Q: A lone histidine lies among the many acidic residues of this site on the MafI family immunity protein from Cryptosporangium phraense. The binder is an antibody Fv.

The target sequence: MPRFEPADVQALAHVVDSITRREGTYSFLDSVKDLARVDEPDTAIDHLAGGLLGWNLSISPDEFAIIERLCHAWDTADRIDDFAALVRPDPSTDLQP

The starting design: VH: QVQLVQSGAEVKKPGSSVKVSCKASGGTFSRLFISWVRQAPGQGLEWMGWIIARSGYTNYAQKFQGRVIITADESSNTAYMELNSLKSEDTAVYYCAKELRDRGNRGSYSANFGGDIWGQGTMVTVSS VL: DIVLTQTPLSLPVSLGDQASISCRSSQSDLKDFALLYLHWYLQKPGQSPKLLIYKASNRYSGVPDRFSGSGSGTDFTLKISRVEAEDLGVYFCSQVSEDLRVTFGAGTKLELK

The two are predicted to dock like this:
């Protein structure tokens, strides 16, 4: 029985790509996408949380909205608070001229 | 209660290959990550790789890349580790282990890559 | 690749002693306990390894509370508050890298003096 929809895998990849554009390359982010593609979405969410917390990386409110939806879709709602703690306003919207 | 039962001891000549089996019983095979770990006599533990049984997706230690092939057969609940081009340094006990999945408090659980159930080990001797 | 350095390599004890075993990770850029895939195992003579502690501080099912794990960043410790005879053997730490590869420490032999 499939545990996730292909569109949800694409949504996670979009979040990972968005973080990569902002924060640069991290190997754990590539592993997150690989895990989702091989039907391990709950492991992918845990690895994402661990990597973001371990490197002290933030996520945007838009990224969090997608992650929160995926946590519900993948029955990992217990992780939402970990991600919520990492939310920061989009740096490009907060930067001075 | 998951149990992992491995194939019996093997004696091999240098240059040959060995294929060790690891049969899971008492649980659901398809979601298992199965790791292969070896231990040379009097030495420590050396991770070789793991496989996700359902997908066949593998990850290998760099040292063994190109020499090791890990496979899984869902129909028989069995994982396999094949090591090619054997040398005397490959003499070791080879273990399979299933990873621990943390159940979490409120939802599904994910792999944390700790081996909670281990097979009994398979002695492979590469005789000179 | 991650290198895990365990100290000491041999730890002679008397029964009832406290014991402390260290595992240090070469992965210096990690800053938070939450990424820790650090696990502790005990291997008794002639047996397969057995999981004791996962994610640095969680006791595996059936592991007595005299075992505790702690640590952050690159430095991790396994403590045994009162060593019993069944605790003798070799202790290994392991860590999982960001690309999901596993490394073991070299082991610490807990033995009677």

How should I read your answers?

A: Every structure and binding outcome is computed, not measured. Numbering runs sequentially along each chain. Binder residues are marked heavy or light, and the rest are the target's. The reference is the best design so far.

Q: I need a binder at least as good as the start. Does methionine in place of heavy Ala111 clear that bar?

A: No, it is predicted to fall short. Methionine packs against Thr43 and His47, but the pose shifts and the backbone hydrogen bond to Thr43 disappears, suggesting crowding.

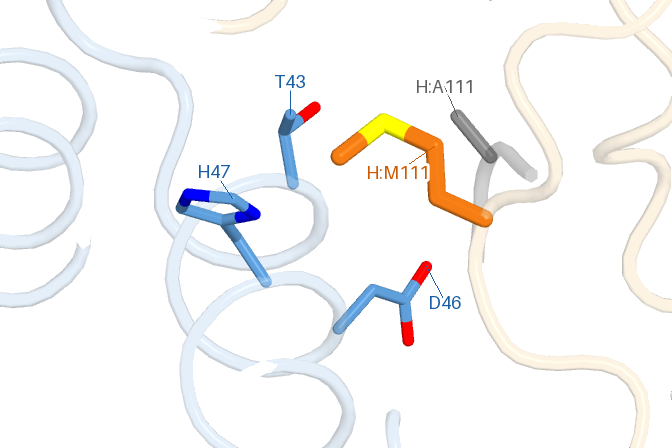
Methionine in place of heavy Ala111 near Thr43, Asp46 and His47, with the old side chain gray, the new orange and the target blue. Throughout, dashed lines are the polar contacts of just the one model drawn; the discussion ignores those that don't recur across predictions.

Q: Does binding survive asparagine in place of light Tyr37 intact?

A: No, predicted binding weakens sharply. Tyrosine packs against His47 and hydrogen-bonds to it. Asparagine, probably too short, makes no lasting contact, and the pose moves.

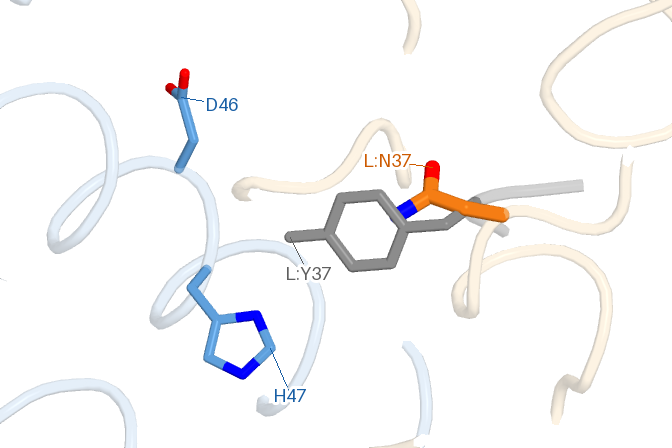
Asparagine in place of light Tyr37, with Asp46 and His47.

Q: Is binding diminished by asparagine in place of heavy Arg106, serine in place of heavy Gly107, isoleucine in place of light Tyr37 and phenylalanine in place of light Ser97?

A: Yes, greatly, in the prediction. Tyrosine's hold on His47 goes again, while the other replaced residues only graze the target. The pose shifts, and no single mutation can be blamed.

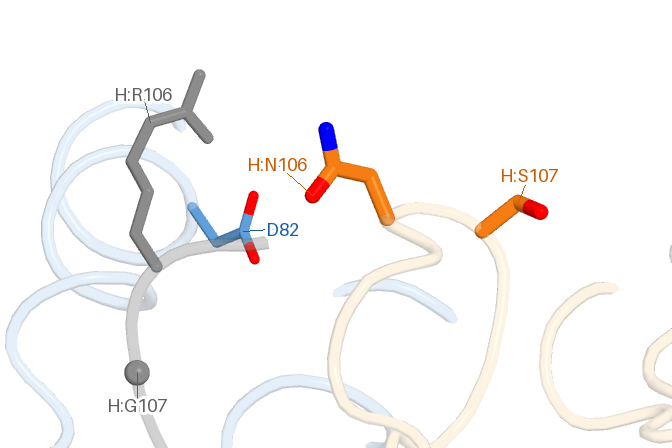
Asparagine in place of heavy Arg106 and serine in place of heavy Gly107, with Asp82.

Q: Is the binder improved by valine in place of heavy Ala111?

A: It appears not; predicted binding is about the same, so the reference stays. Valine keeps the backbone hydrogen bond to Thr43, apparently fitting where the longer methionine does not.

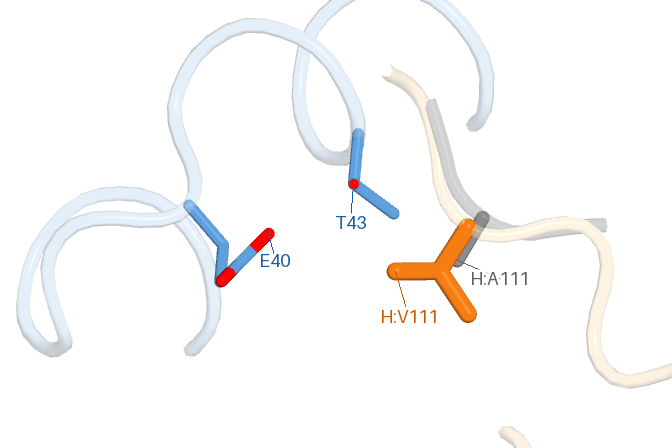
Valine in place of heavy Ala111, with Glu40 and Thr43.

Q: What consequence does arginine in place of heavy Ser110 have?

A: Predicted binding becomes stronger, and this is the new reference. Serine hydrogen-bonds to Asp46. Arginine forms salt bridges with both Asp46 and Asp78, still packs against Asp42 and Thr43, and reaches Thr76. Pairing with these acids evidently outweighs any repulsion from nearby Arg79.

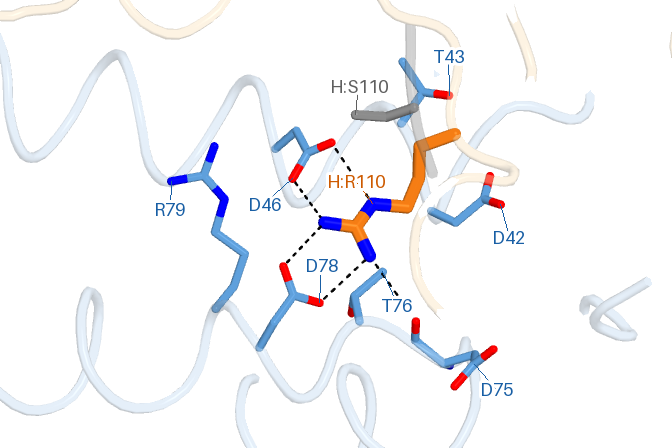
Arginine in place of heavy Ser110, with Asp46, Thr76, Asp78 and Arg79.

Q: The next trial has, on the heavy chain, tyrosine in place of both Arg31 and Phe33, isoleucine in place of Ser55 and serine in place of Arg110. Does it match the reference?

A: No, it falls short in the prediction. Heavy 31 loses its salt bridge to Asp42, and heavy 110 those to Asp46 and Asp78, although heavy Arg106 takes over that pair. The other new residues pack against Glu40 and Val38. Removing positive charge is a plausible cause.

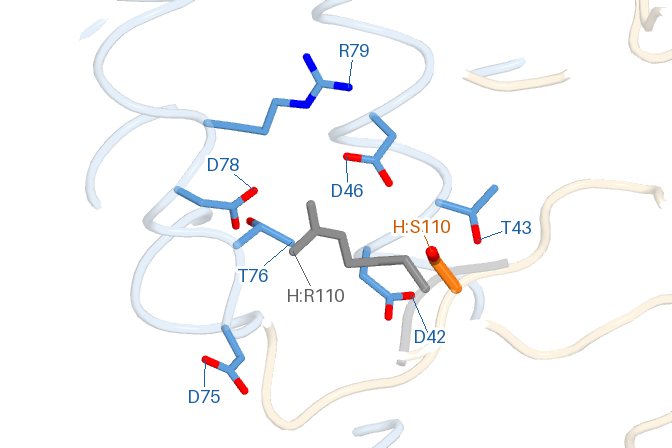
Serine in place of heavy Arg110, with Asp42, Asp46 and Asp78.

Q: Does binding survive, on the light chain, valine in place of Leu30, glycine in place of Leu36, serine in place of Asp99 and arginine in place of Leu100?

A: No, it is predicted to weaken greatly. Light 30 lets go of Gly54 and Trp55. Arginine keeps leucine's contacts with Ser31, Leu35 and His47, but brings charge to a partly hydrophobic patch. Either could hurt; light 36 and 99 have only faint contacts to lose.

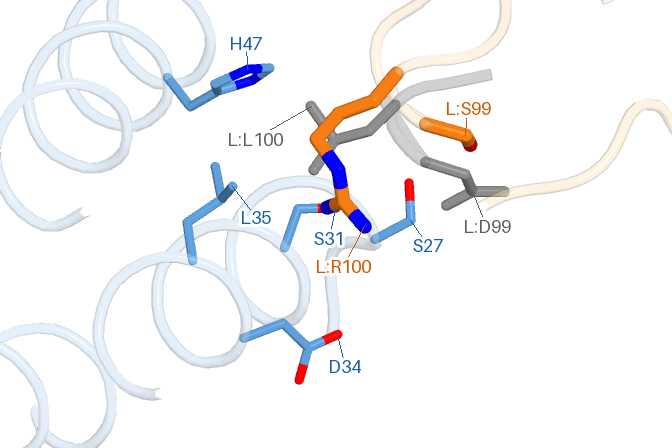
Arginine in place of light Leu100 and serine in place of light Asp99, with Ser27, Ser31, Leu35 and His47.

Q: Is binding diminished by isoleucine in place of light Tyr37 alone?

A: Yes, predicted binding is diminished. Like asparagine, isoleucine loses His47, and a new hydrogen bond to it from heavy Tyr109 does not compensate. Hydrophobicity seems no substitute for tyrosine's ring and hydroxyl.

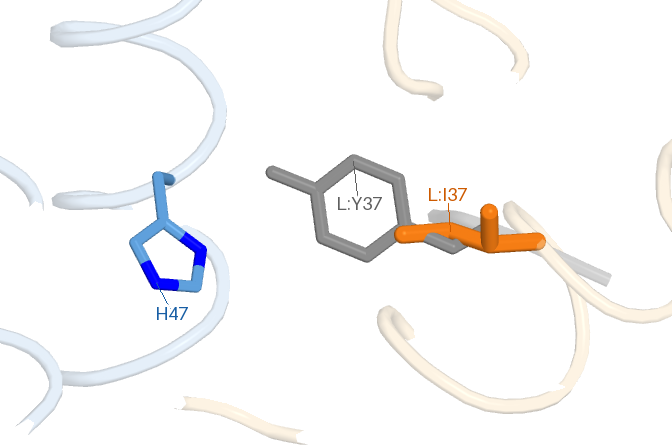
Isoleucine in place of light Tyr37, with His47.

Q: Is the binder improved by glutamate in place of heavy Tyr57?

A: Apparently not; predicted binding hardly changes, and the reference stays. A salt bridge to Arg37 replaces the hydrogen bond to Asp34 while packing on Val38 persists, which looks like an even trade.

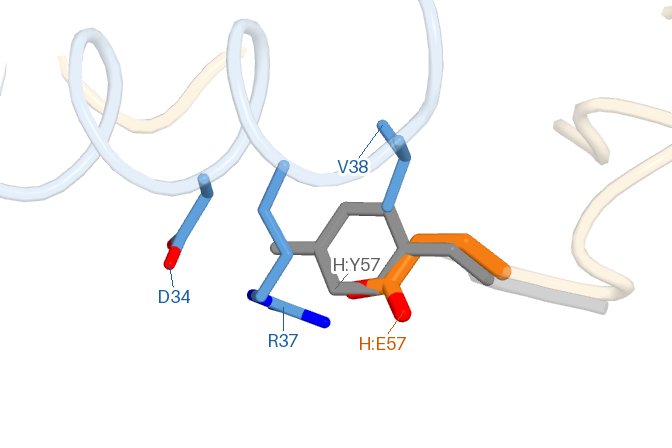
Glutamate in place of heavy Tyr57, with Asp34, Arg37 and Val38.

Q: What does methionine in place of heavy Ala111 do to the current reference?

A: Predicted binding becomes weaker. The backbone hydrogen bond to Thr43 is lost again, and heavy Arg110 stops packing there, consistent with limited room.

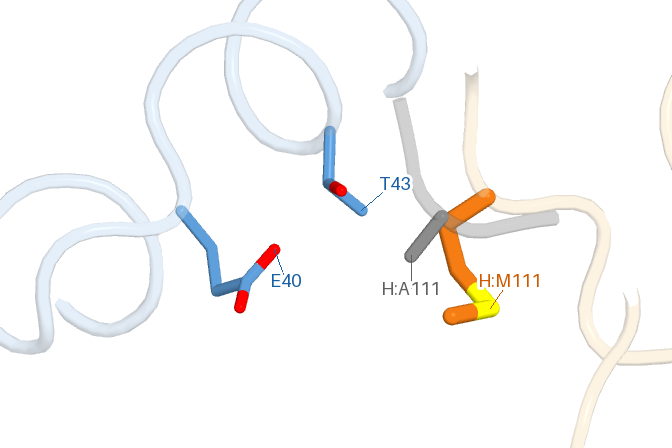
Methionine in place of heavy Ala111, with Glu40 and Thr43.

Q: Take arginine in place of heavy Asn105, glycine in place of heavy Arg106, valine in place of heavy Ala111 and alanine in place of light Val96. Does that reach the reference's level?

A: Yes, and it is predicted to surpass it, so all these mutations carry forward. Where asparagine has no stable contact, heavy Arg105 hydrogen-bonds with Asp78 and forms a salt bridge with Asp82. Heavy 106 gives up its bridge to Asp75, valine keeps the Thr43 bond, and light 96 stays clear of the target. The relocated charge may help, but no trial isolates it.

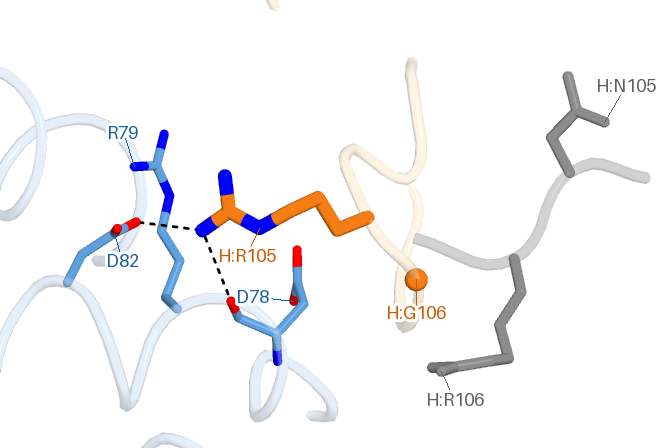
Arginine in place of heavy Asn105 and glycine in place of heavy Arg106, with Asp78, Arg79 and Asp82.

Q: Does binding withstand tryptophan in place of heavy Ile52, aspartate in place of heavy Arg110, methionine in place of light Asp29 and histidine in place of light Asp99?

A: No, predicted binding is far weaker. No reliable pose emerges, so the new contacts are unknown. Aspartate would plausibly repel Asp46 and Asp78, but changes beside Val38 (heavy 52) and Trp55 (light 29) could also matter.

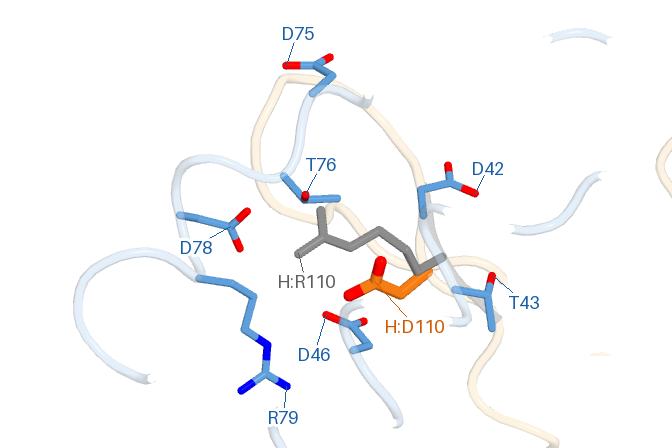
Aspartate in place of heavy Arg110, laid onto the earlier pose, with Asp46, Asp78 and Arg79.

Q: Is binding diminished by valine in place of heavy Tyr57, alanine in place of heavy Arg105, asparagine in place of light Glu98 and proline in place of light Leu100?

A: Yes, it is predicted to drop steeply. The Asp34 hydrogen bond and Asp82 salt bridge vanish. Light 98 loses its hydrogen bonds to Ser31, His47 and Trp55, and proline no longer reaches Ser31 or Leu35. Their separate costs are unknown.

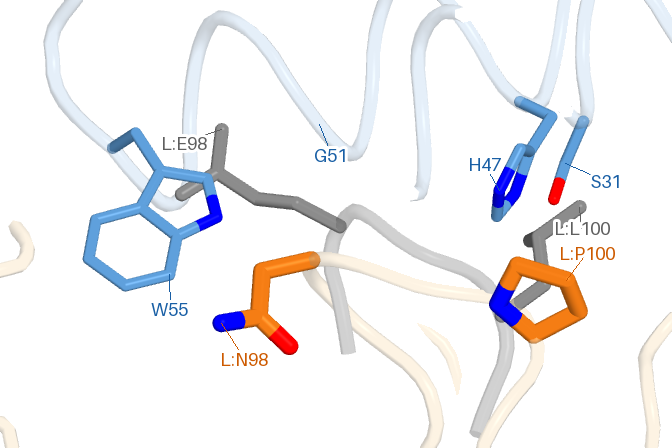
Asparagine in place of light Glu98 and proline in place of light Leu100, with Ser31, His47 and Trp55.

Q: Is the binder improved by isoleucine in place of heavy Phe113?

A: It appears not; predicted binding worsens. The ring rests against Thr43, which the smaller isoleucine seemingly cannot reach.

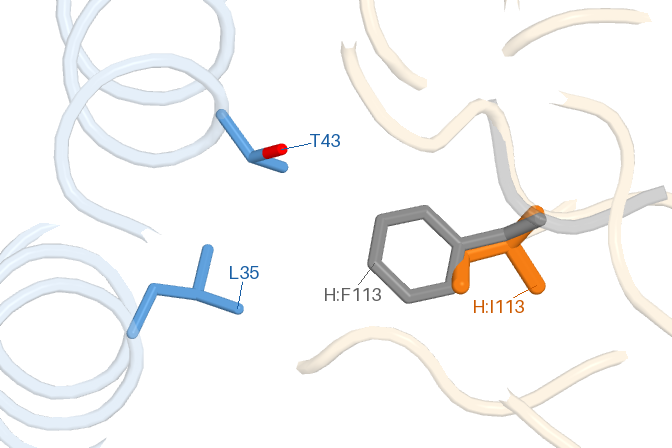
Isoleucine in place of heavy Phe113, with Leu35 and Thr43.

Q: What follows from asparagine in place of heavy Gly106?

A: Predicted binding is essentially unchanged, and the reference stays. Both residues merely brush Asp78.

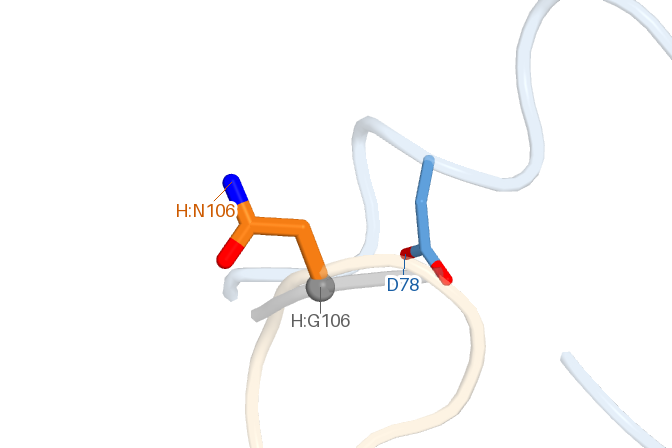
Asparagine in place of heavy Gly106, with Asp78.

Q: Which design is best overall?

A: The one carrying heavy Arg105, Gly106, Arg110 and Val111 with light Ala96. It is predicted to bind far better than the start, with a confidently modelled interface.

Its sequence: VH: QVQLVQSGAEVKKPGSSVKVSCKASGGTFSRLFISWVRQAPGQGLEWMGWIIARSGYTNYAQKFQGRVIITADESSNTAYMELNSLKSEDTAVYYCAKELRDRGRGGSYRVNFGGDIWGQGTMVTVSS VL: DIVLTQTPLSLPVSLGDQASISCRSSQSDLKDFALLYLHWYLQKPGQSPKLLIYKASNRYSGVPDRFSGSGSGTDFTLKISRVEAEDLGVYFCSQASEDLRVTFGAGTKLELK

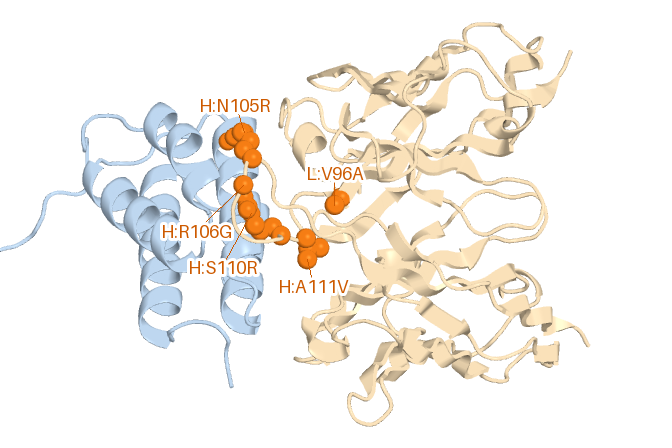
The final complex, target pale blue and binder pale orange, with side chains that differ from the start as orange spheres.

Q: What does this target want from a binder?

A: The predictions favor positive charge facing Asp46, Asp78 and Asp82: arginine at heavy 110 and, less certainly, heavy 105. They favor tyrosine at light 37 for His47, and phenylalanine at heavy 113 with alanine or valine at heavy 111 for Thr43. Light Leu30, Glu98 and Leu100 cover Trp55, His47 and Leu35 and look worth keeping, though they change only in groups. Heavy 57 accepts tyrosine or glutamate, and heavy 106 glycine or asparagine. They disfavor methionine at heavy 111, shortening the aromatics at light 37 or heavy 113, and probably an acid at heavy 110.